# Shaping a minibinder for shikimate kinase

This site on bacterial shikimate kinase mixes oily side chains with acidic and basic ones. Covering nonpolar surface generally favors binding, but stripping water from a charge is costly unless a partner replaces it. An 86-residue helical minibinder has to balance the two.

Target sequence: MSKIILVGMMGSGKSTVGKLLAEYLDLPFEDTDVMLQRRLGRSIPQIFQMYGEDAFRQHENSVLQCIDDSDGILATGGGIVVRDDNWDEFKRIGMTVWLDVNDTVLKDRLDKSLKRRPLLEYEDWEIRLDNLLNARRPLYAKADFRVEVTEDGFDNVVRQIVEKLAP

Starting binder: EDEREARREEFFQDLQFVKDFMEAVLRQGQFDKVEVGVEIFLKIVEKYEGLLDGIDDDTQELLREALRLIREIDRKLRRRERRRRR

Predicted starting complex, target first:
């Protein structure tokens, strides 16, 4: 088996599902954003401030080039799907699984993370999130498999992935 | 405890960075960069999700300001796009 590469919108559960999947399959787990920060010795905001978006995307691709096809789970940043040459790397190292979260589930997760704060304006948040999601859905759809993230939880997502991997 | 407090300081500093980024986007009229700012903001929230239960008033204010800036920039971007269609 090669790498299992998780793609999807930020907040779709890629890291959580990836860690659960890695534990279930007894495989190593890695995250491209963690690898990028470790490689550059900087936080993600610092990398954008110092180098800009284009360089950030180039470093993302460079991280993928260093990953081999040995067994493992790879969680990826939500914007990694934008560059075509990253899809060439995905094909080399493994198979891609799109964690497809609908707007309601994602918004509810992020609202809970931001702590029921009455001063936050949820309507504007929803509009921004919808715009980002709509722009990237055709790119995520290029993945080898699609798994829907529902209110049934991350254990159900892991089970669906394992079923799709069954020989 | 000391490790958790250090991570709270990192969270505050990361939020300050995204707020400053969004302020620059607004000031310079580079509204198409709002998507980059949203991506950075969401990555920060995801990274520090376990700390959100106990954030102080100053950190809550930074979160509120970042969201306000995103709203304002998005409105200006949409207004610019509508004018281009005419």
């Amino acid at each position: 088996m090669s790498k299992i590469i998780l793609v999807g919108m930020m907040g779709s559960g890629k890291s959580t599902v990836g860690k659960l999947l890695a534990e279930y399959l007894d495989l190593p787990f890695e995250d491209t954003d963690v690898m990028l920060q470790r490689r550059l010795g900087r936080s993600i905001p610092q990398i954008f401030q110092m180098y800009g978006e284009d360089a950030f995307r180039q470093h993302e691709n460079s991280v993928l080039q260093c990953i081999d096809d040995s067994d493992g789970i790879l969680a990826t940043g939500g914007g990694i799907v934008v560059r075509d040459d990253n899809w060439d790397e995905f094909k080399r190292i493994g198979m891609t699984v799109w964690l497809d979260v609908n707007d309601t589930v994602l918004k509810d997760r992020l609202d809970k993370s931001l702590k029921r704060r009455p001063l936050l304006e949820y309507e504007d948040w929803e509009i921004r999130l919808d715009n980002l999601l709509n722009a990237r859905r055709p790119l995520y759809a290029k993945a080898d498999f699609r798994v829907e993230v529902t209110e049934d939880g991350f254990d159900n997502v892991v089970r669906q992935i394992v079923e799709k991997l069954a020989p | 405890e000391d490790e958790r407090e250090a991570r709270r300081e990192e969270f505050f500093q990361d939020l300050q960075f995204v707020k400053d980024f969004m302020e620059a986007v607004l000031r310079q009229g580079q509204f198409d960069k709002v998507e980059v700012g949203v991506e950075i903001f969401l990555k920060i929230v995801e990274k520090y999700e376990g700390l959100l239960d106990g954030i102080d008033d100053d950190t809550q204010e930074l979160l509120r300001e970042a969201l306000r800036l995103i709203r304002e920039i998005d409105r200006k971007l949409r207004r610019r796009e509508r004018r281009r269609r005419r």

Every structure and binding outcome here is computed, and none is measured. Each candidate applies its edits to the best design so far, initially the starting binder. Edits always refer to binder residues.

## 1. Candidate D14E+L42P+K43R+K47E

Problem: The starting binder has no reliable placement on the target, so its contacts are unknown. Tighter or looser predicted binding after D14E in helix 1 and L42P+K43R+K47E in helix 2?

Solution: Looser, by prediction, and the edits are dropped. There is still no dependable pose to explain why. Proline may disrupt helix 2, but its effect is not isolated.

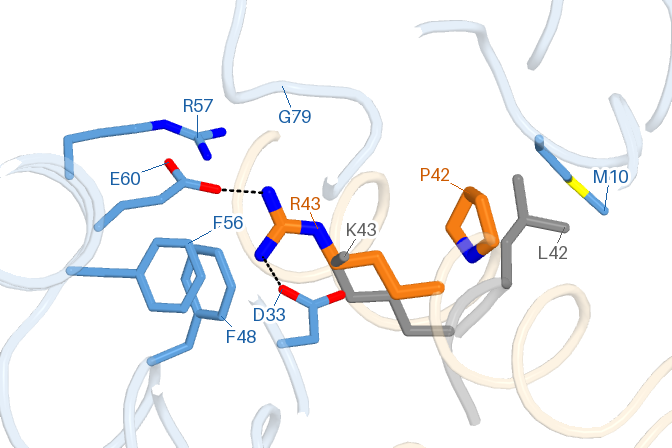
K43R and L42P are shown with target M10, D33 and R57, with old side chains gray, new ones orange and target residues blue. Here and below, any dashes link polar atoms that lie close in one sampled model; a bond that most other predictions lack is treated as absent in the text.

## 2. Candidate D74L

Problem: Binder D74, in helix 3, has no known partner. Would you expect D74L to destabilise the binder–target complex?

Solution: Yes, the complex is likely destabilised, and the starting design stays. The placement remains uncertain, so contacts offer no explanation.

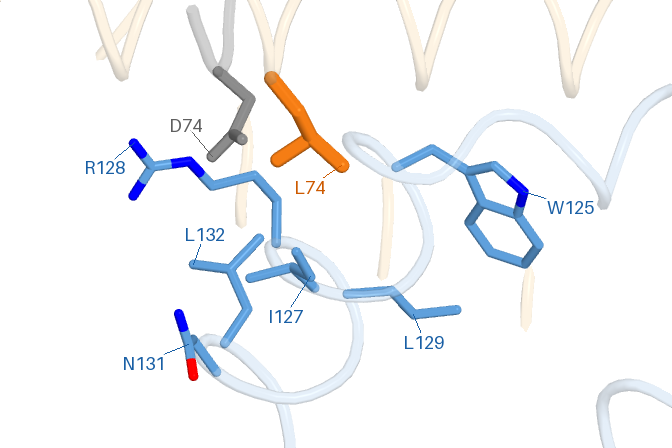
D74L is shown with target W125, R128 and L132.

## 3. Candidate E46F

Problem: Binder E46 is an acid in helix 2, also without assignable contacts. How is predicted binding affected by E46F?

Solution: Very positively: predicted binding is far better, and this becomes the best design so far. The binder now has a defined pose, with F46 against target M10, G11, L106, R109 and L110. This largely nonpolar patch probably welcomes a hydrophobic side chain where a charge would be costly to bury.

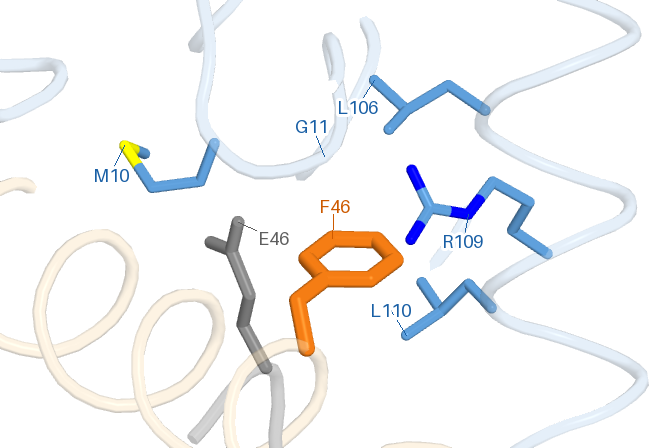
E46F is shown with target M10, G11, L106, R109 and L110.

## 4. Candidate V36S+F46M+Q60S+D74E

Problem: In binder helix 2, V36 rests on target F48 and E53, and F46 fills the patch just described. In helix 3, Q60 touches target R116 and D74 pairs with target R128. Tighter or looser predicted binding after V36S+F46M+Q60S+D74E?

Solution: Neither, really, in the prediction, so the edits are not kept. The pose shifts: binder S36 hydrogen-bonds to target E53, M46 only grazes target M10 and S113, S60 brushes target L119, and E74 retains the salt bridge. Gains may offset losses, but the aromatic ring is evidently replaceable in this combination.

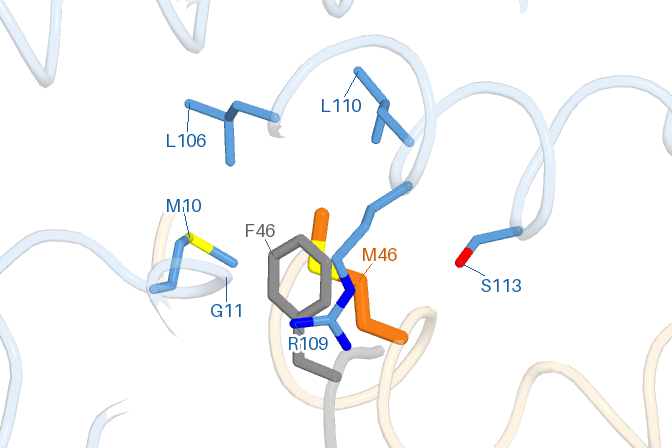
F46M is shown with target M10, L106, L110 and S113.

## 5. Candidate I44L

Problem: Binder I44, in helix 2, lies against target P45. Would you expect I44L to destabilise the complex?

Solution: No, stability likely stays about the same, and isoleucine remains. Leucine makes only glancing contact with target P45, suggesting that close packing here contributes little.

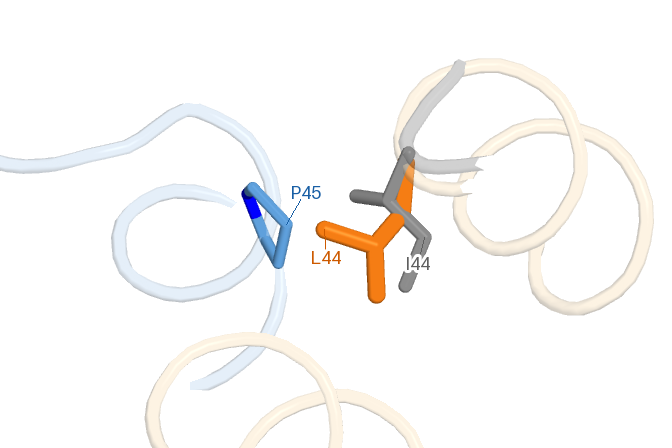
I44L is shown with target P45.

## 6. Candidate R71I

Problem: Binder R71, in helix 3, sits against target D124. How is predicted binding affected by R71I?

Solution: Very negatively, by prediction, and the edit is rejected. Isoleucine meets target Y122, W125, R128 and L129, but the binder moves, losing contacts that include its D14 hydrogen bond to target S43. Arginine beside an acid may help set the binder's position in a way that extra nonpolar packing cannot.

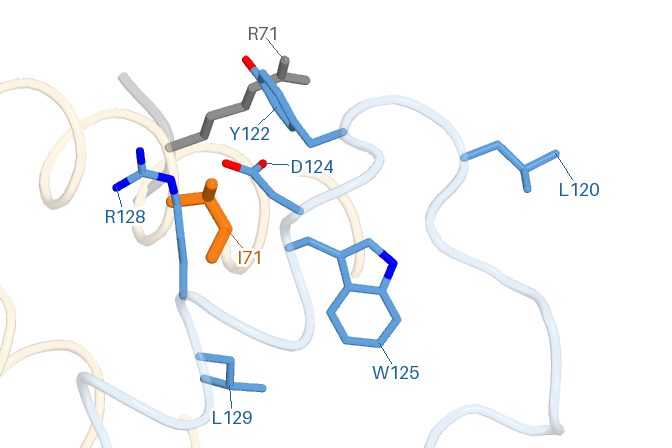
R71I is shown with target Y122, D124, W125 and R128.

## 7. Candidate V36T

Problem: Binder V36 contacts target F48 and E53 from helix 2. Tighter or looser predicted binding after V36T?

Solution: Predicted binding hardly changes, so valine stays. The similarly shaped threonine keeps both contacts and hydrogen-bonds to target E53. That bond may merely repay the cost of taking its hydroxyl out of water.

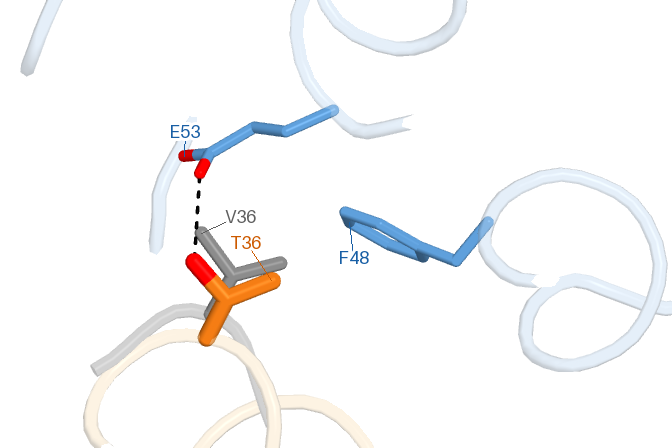
V36T is shown with target F48 and E53.

## 8. Candidate F21W+F41W+L42N+L52Y

Problem: In binder helix 1, F21 covers target F48 and Q49. In helix 2, F41 touches target L114 and W125; L42 meets target M10, L110 and W125; and L52 reaches target S113. Would you expect F21W+F41W+L42N+L52Y to destabilise the complex?

Solution: Yes, the complex is likely greatly destabilised, and the edits are discarded. No reliable pose survives. Larger rings may crowd the interface, or asparagine may suit leucine's oily surroundings poorly; these causes cannot be separated.

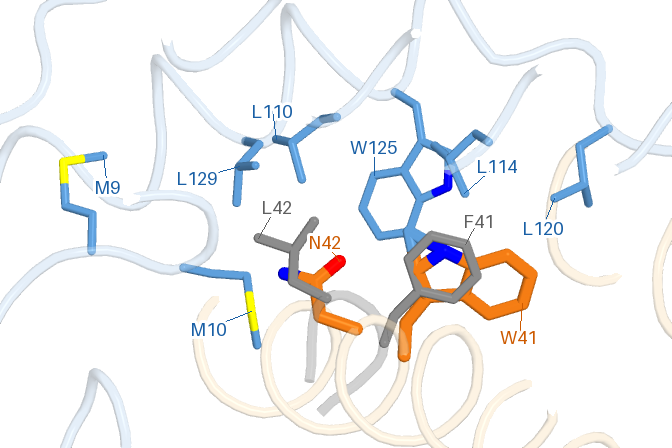
L42N and F41W are shown with target M10, L110, L114 and W125.

## 9. Candidate E35L+I70M

Problem: Binder E35, in helix 2, forms a salt bridge with target R128, while binder I70, in helix 3, touches target W125. How is predicted binding affected by E35L+I70M?

Solution: It isn't, really, in the model, and neither edit is kept. Binder L35 settles against target N131 and L132, and binder M70 against target R128. New packing plausibly balances the lost charge pair and tryptophan contacts.

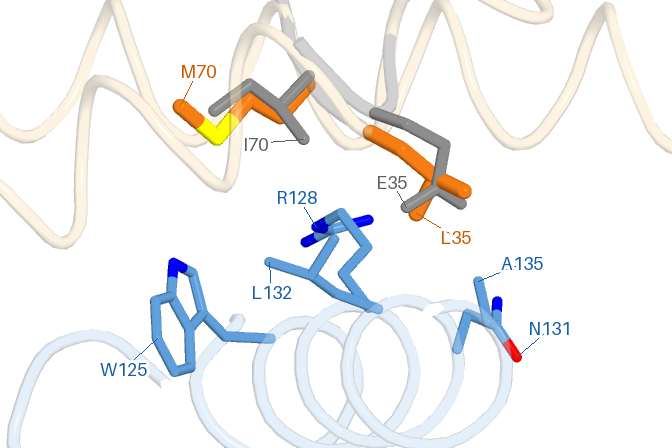
E35L and I70M are shown with target W125, R128, N131 and L132.

## 10. Candidate F17N

Problem: Binder F17, in helix 1, lies across target P45, Q46 and Q49. Tighter or looser predicted binding after F17N?

Solution: Looser binding is predicted, so phenylalanine stays. Asparagine touches the same residues, while binder E35 loses its salt bridge to target R128. A small polar amide probably covers this surface less effectively than a broad ring, even with identical neighbours.

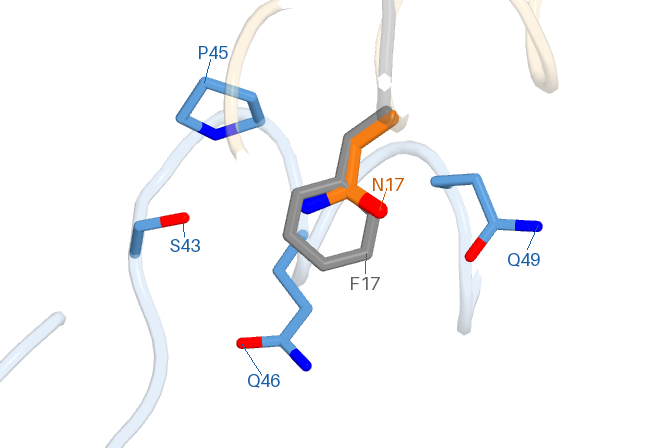
F17N is shown with target P45, Q46 and Q49.

## 11. Candidate E39L+K43S+D53Y+G54H

Problem: In helix 2, binder E39 forms salt bridges with target R57 and R136, hydrogen-bonds to the target's G79 backbone and touches its M10. Binder K43 pairs with target D33 and touches target I44. In the following binder loop, D53 contacts target K115, while G54 has no consistent partner. Would you expect E39L+K43S+D53Y+G54H to destabilise the complex?

Solution: Yes, severe destabilisation is likely, and the edits are dropped. The binder no longer has a dependable placement. Losing the glutamate's polar network is a plausible cause, although the other edits may contribute.

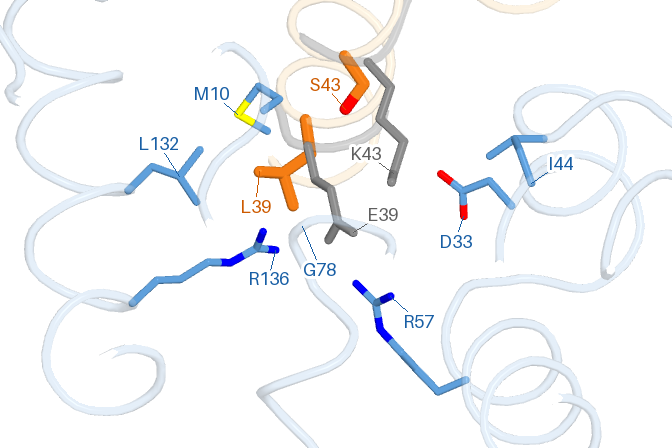
E39L and K43S are shown with target D33, R57 and R136.

## 12. Candidate V38L+K43W

Problem: In helix 2, binder V38 touches target W125, and binder K43 engages target D33 and I44. How is predicted binding affected by V38L+K43W?

Solution: Positively, by prediction, and both edits join E46F in the best design so far. Binder L38 reaches target W125, R128 and L132. Binder W43 hydrogen-bonds to target D33 and lies against target Q37, I44 and P45. Both probably fill available space, with the indole NH preserving a polar partner for the acid, but neither edit can be credited alone.

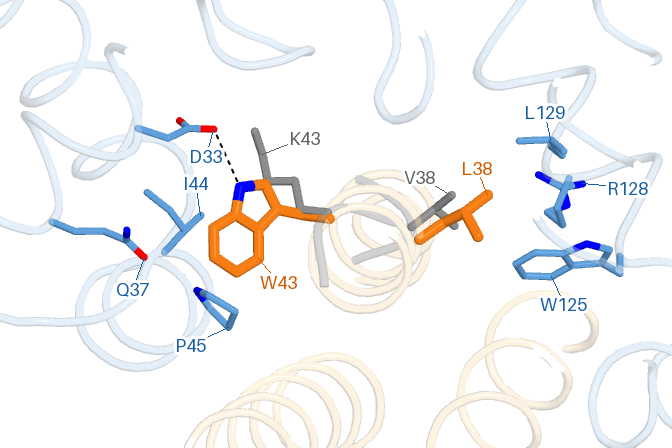
K43W and V38L are shown with target D33, Q37, P45, W125 and R128.

## 13. Candidate L42Q+I44T

Problem: In helix 2, binder L42 nestles among target M10, L110 and W125, and binder I44 meets target P45. Tighter or looser predicted binding after L42Q+I44T?

Solution: Far looser, in the prediction, so both edits are rejected. In a shifted pose, binder Q42 touches target M10 and L129, and binder T44 scarcely reaches target P45. Polarity in an oily patch is the likely trouble. Proline and asparagine at position 42 also appear in poorer candidates, though always with other edits.

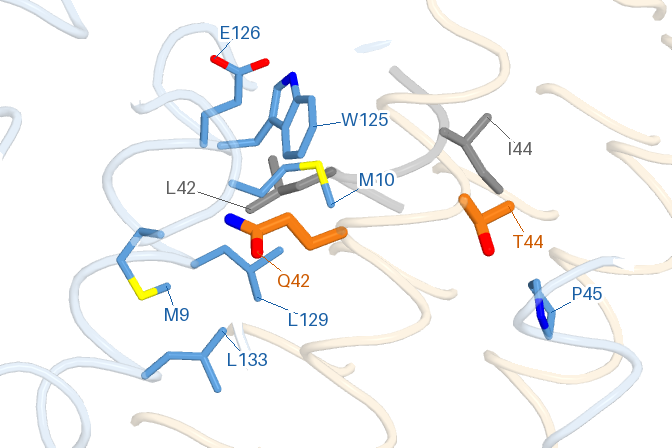
L42Q and I44T are shown with target M10, P45, W125 and L129.

## 14. Candidate D20E+F21Y+V36A+I40V

Problem: In binder helix 1, D20 touches target Q49, and F21 covers target F48 and Q49. In helix 2, V36 meets target F48 and E53, while I40 meets target P45 and F48. Would you expect D20E+F21Y+V36A+I40V to destabilise the complex?

Solution: No, the complex is likely stabilised, and all four edits are carried forward. Binder Y21 and V40 keep their partners, E20 only skims target Q49, and A36 touches just target E53. Binder K33 gains a salt bridge to target D54. Smaller side chains may let helix 2 seat better, but no edit is isolated.

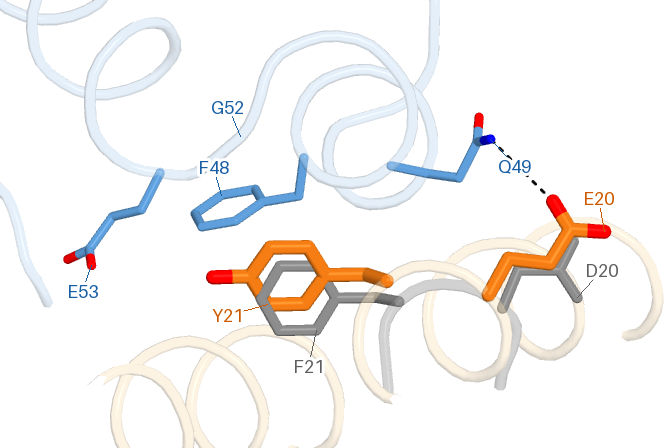
F21Y and D20E are shown with target F48, Q49 and E53.

## 15. Candidate A36L+E49Y

Problem: In helix 2, binder A36 touches target E53, and binder E49 pairs with target R109. How is predicted binding affected by A36L+E49Y?

Solution: Negatively, with a large predicted loss, and the edits are dropped. Binder L36 contacts target F48 and E53. Binder Y49 trades the salt bridge for a hydrogen bond to the target's R109 backbone and contact with its S113. Binder K33 loses its bridges to target E53 and D54. Crowding at position 36, lost charge at 49, or both may be responsible.

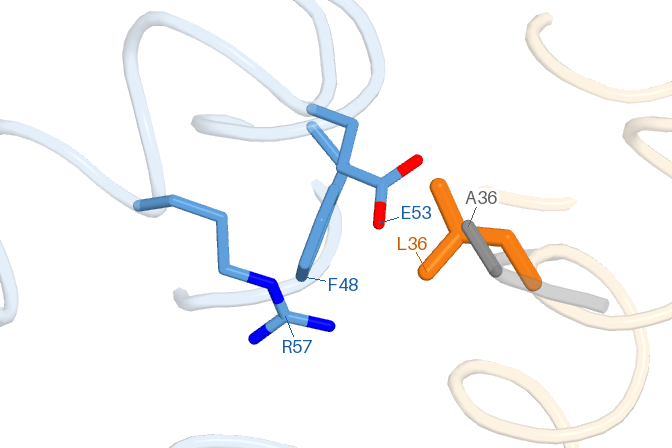
A36L is shown with target F48, E53 and R57.

## 16. Candidate Q60E

Problem: Binder Q60, in helix 3, lightly brushes target P118. Tighter or looser predicted binding after Q60E?

Solution: Neither, really: predicted binding is similar, and glutamine stays. Glutamate forms a salt bridge with target R117, while binder L67 loses contact with target P118. The exchange may simply balance out.

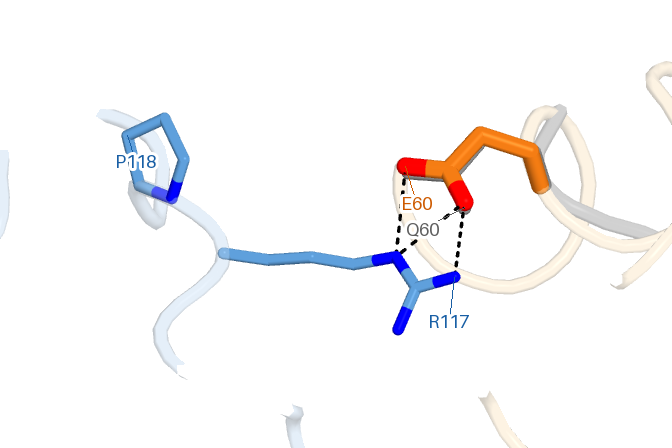
Q60E is shown with target R117 and P118.

## What this target wants

The best design overall is candidate 14, which carries D20E+F21Y+V36A+V38L+I40V+K43W+E46F. It is predicted to bind far better than the start, with a confidently modelled interface.

Final binder: EDEREARREEFFQDLQFVKEYMEAVLRQGQFDKVEAGLEVFLWIVFKYEGLLDGIDDDTQELLREALRLIREIDRKLRRRERRRRR

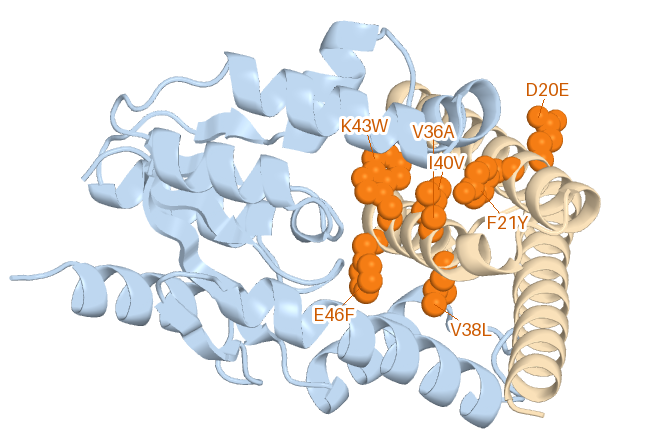
The final complex is shown with the target pale blue, the binder pale orange and side chains that differ from the start as orange spheres.

The predictions favor an interface centred on binder helix 2. A hydrophobic residue at 46, facing target M10, L106 and L110, gives the clearest gain: phenylalanine works as a single edit, and methionine is tolerated in one combination. They also favor leucine at 42 and the pairing of leucine at 38 with tryptophan at 43. Small residues appear to suit 36.

On the flanking helices, single edits support an aromatic ring at binder position 17, over target P45, and arginine at 71, beside target D124. Grouped edits suggest keeping binder E39 against target R57 and R136, binder E49 against target R109, and binder K33 near target E53 and D54.

The predictions argue against removing those charges and, with the same uncertainty about grouped edits, against proline or polar residues at 42, bulk at 36, and enlarging several interface residues at once. An added hydrogen bond at 36 or salt bridge at 60 brings no clear predicted gain by itself.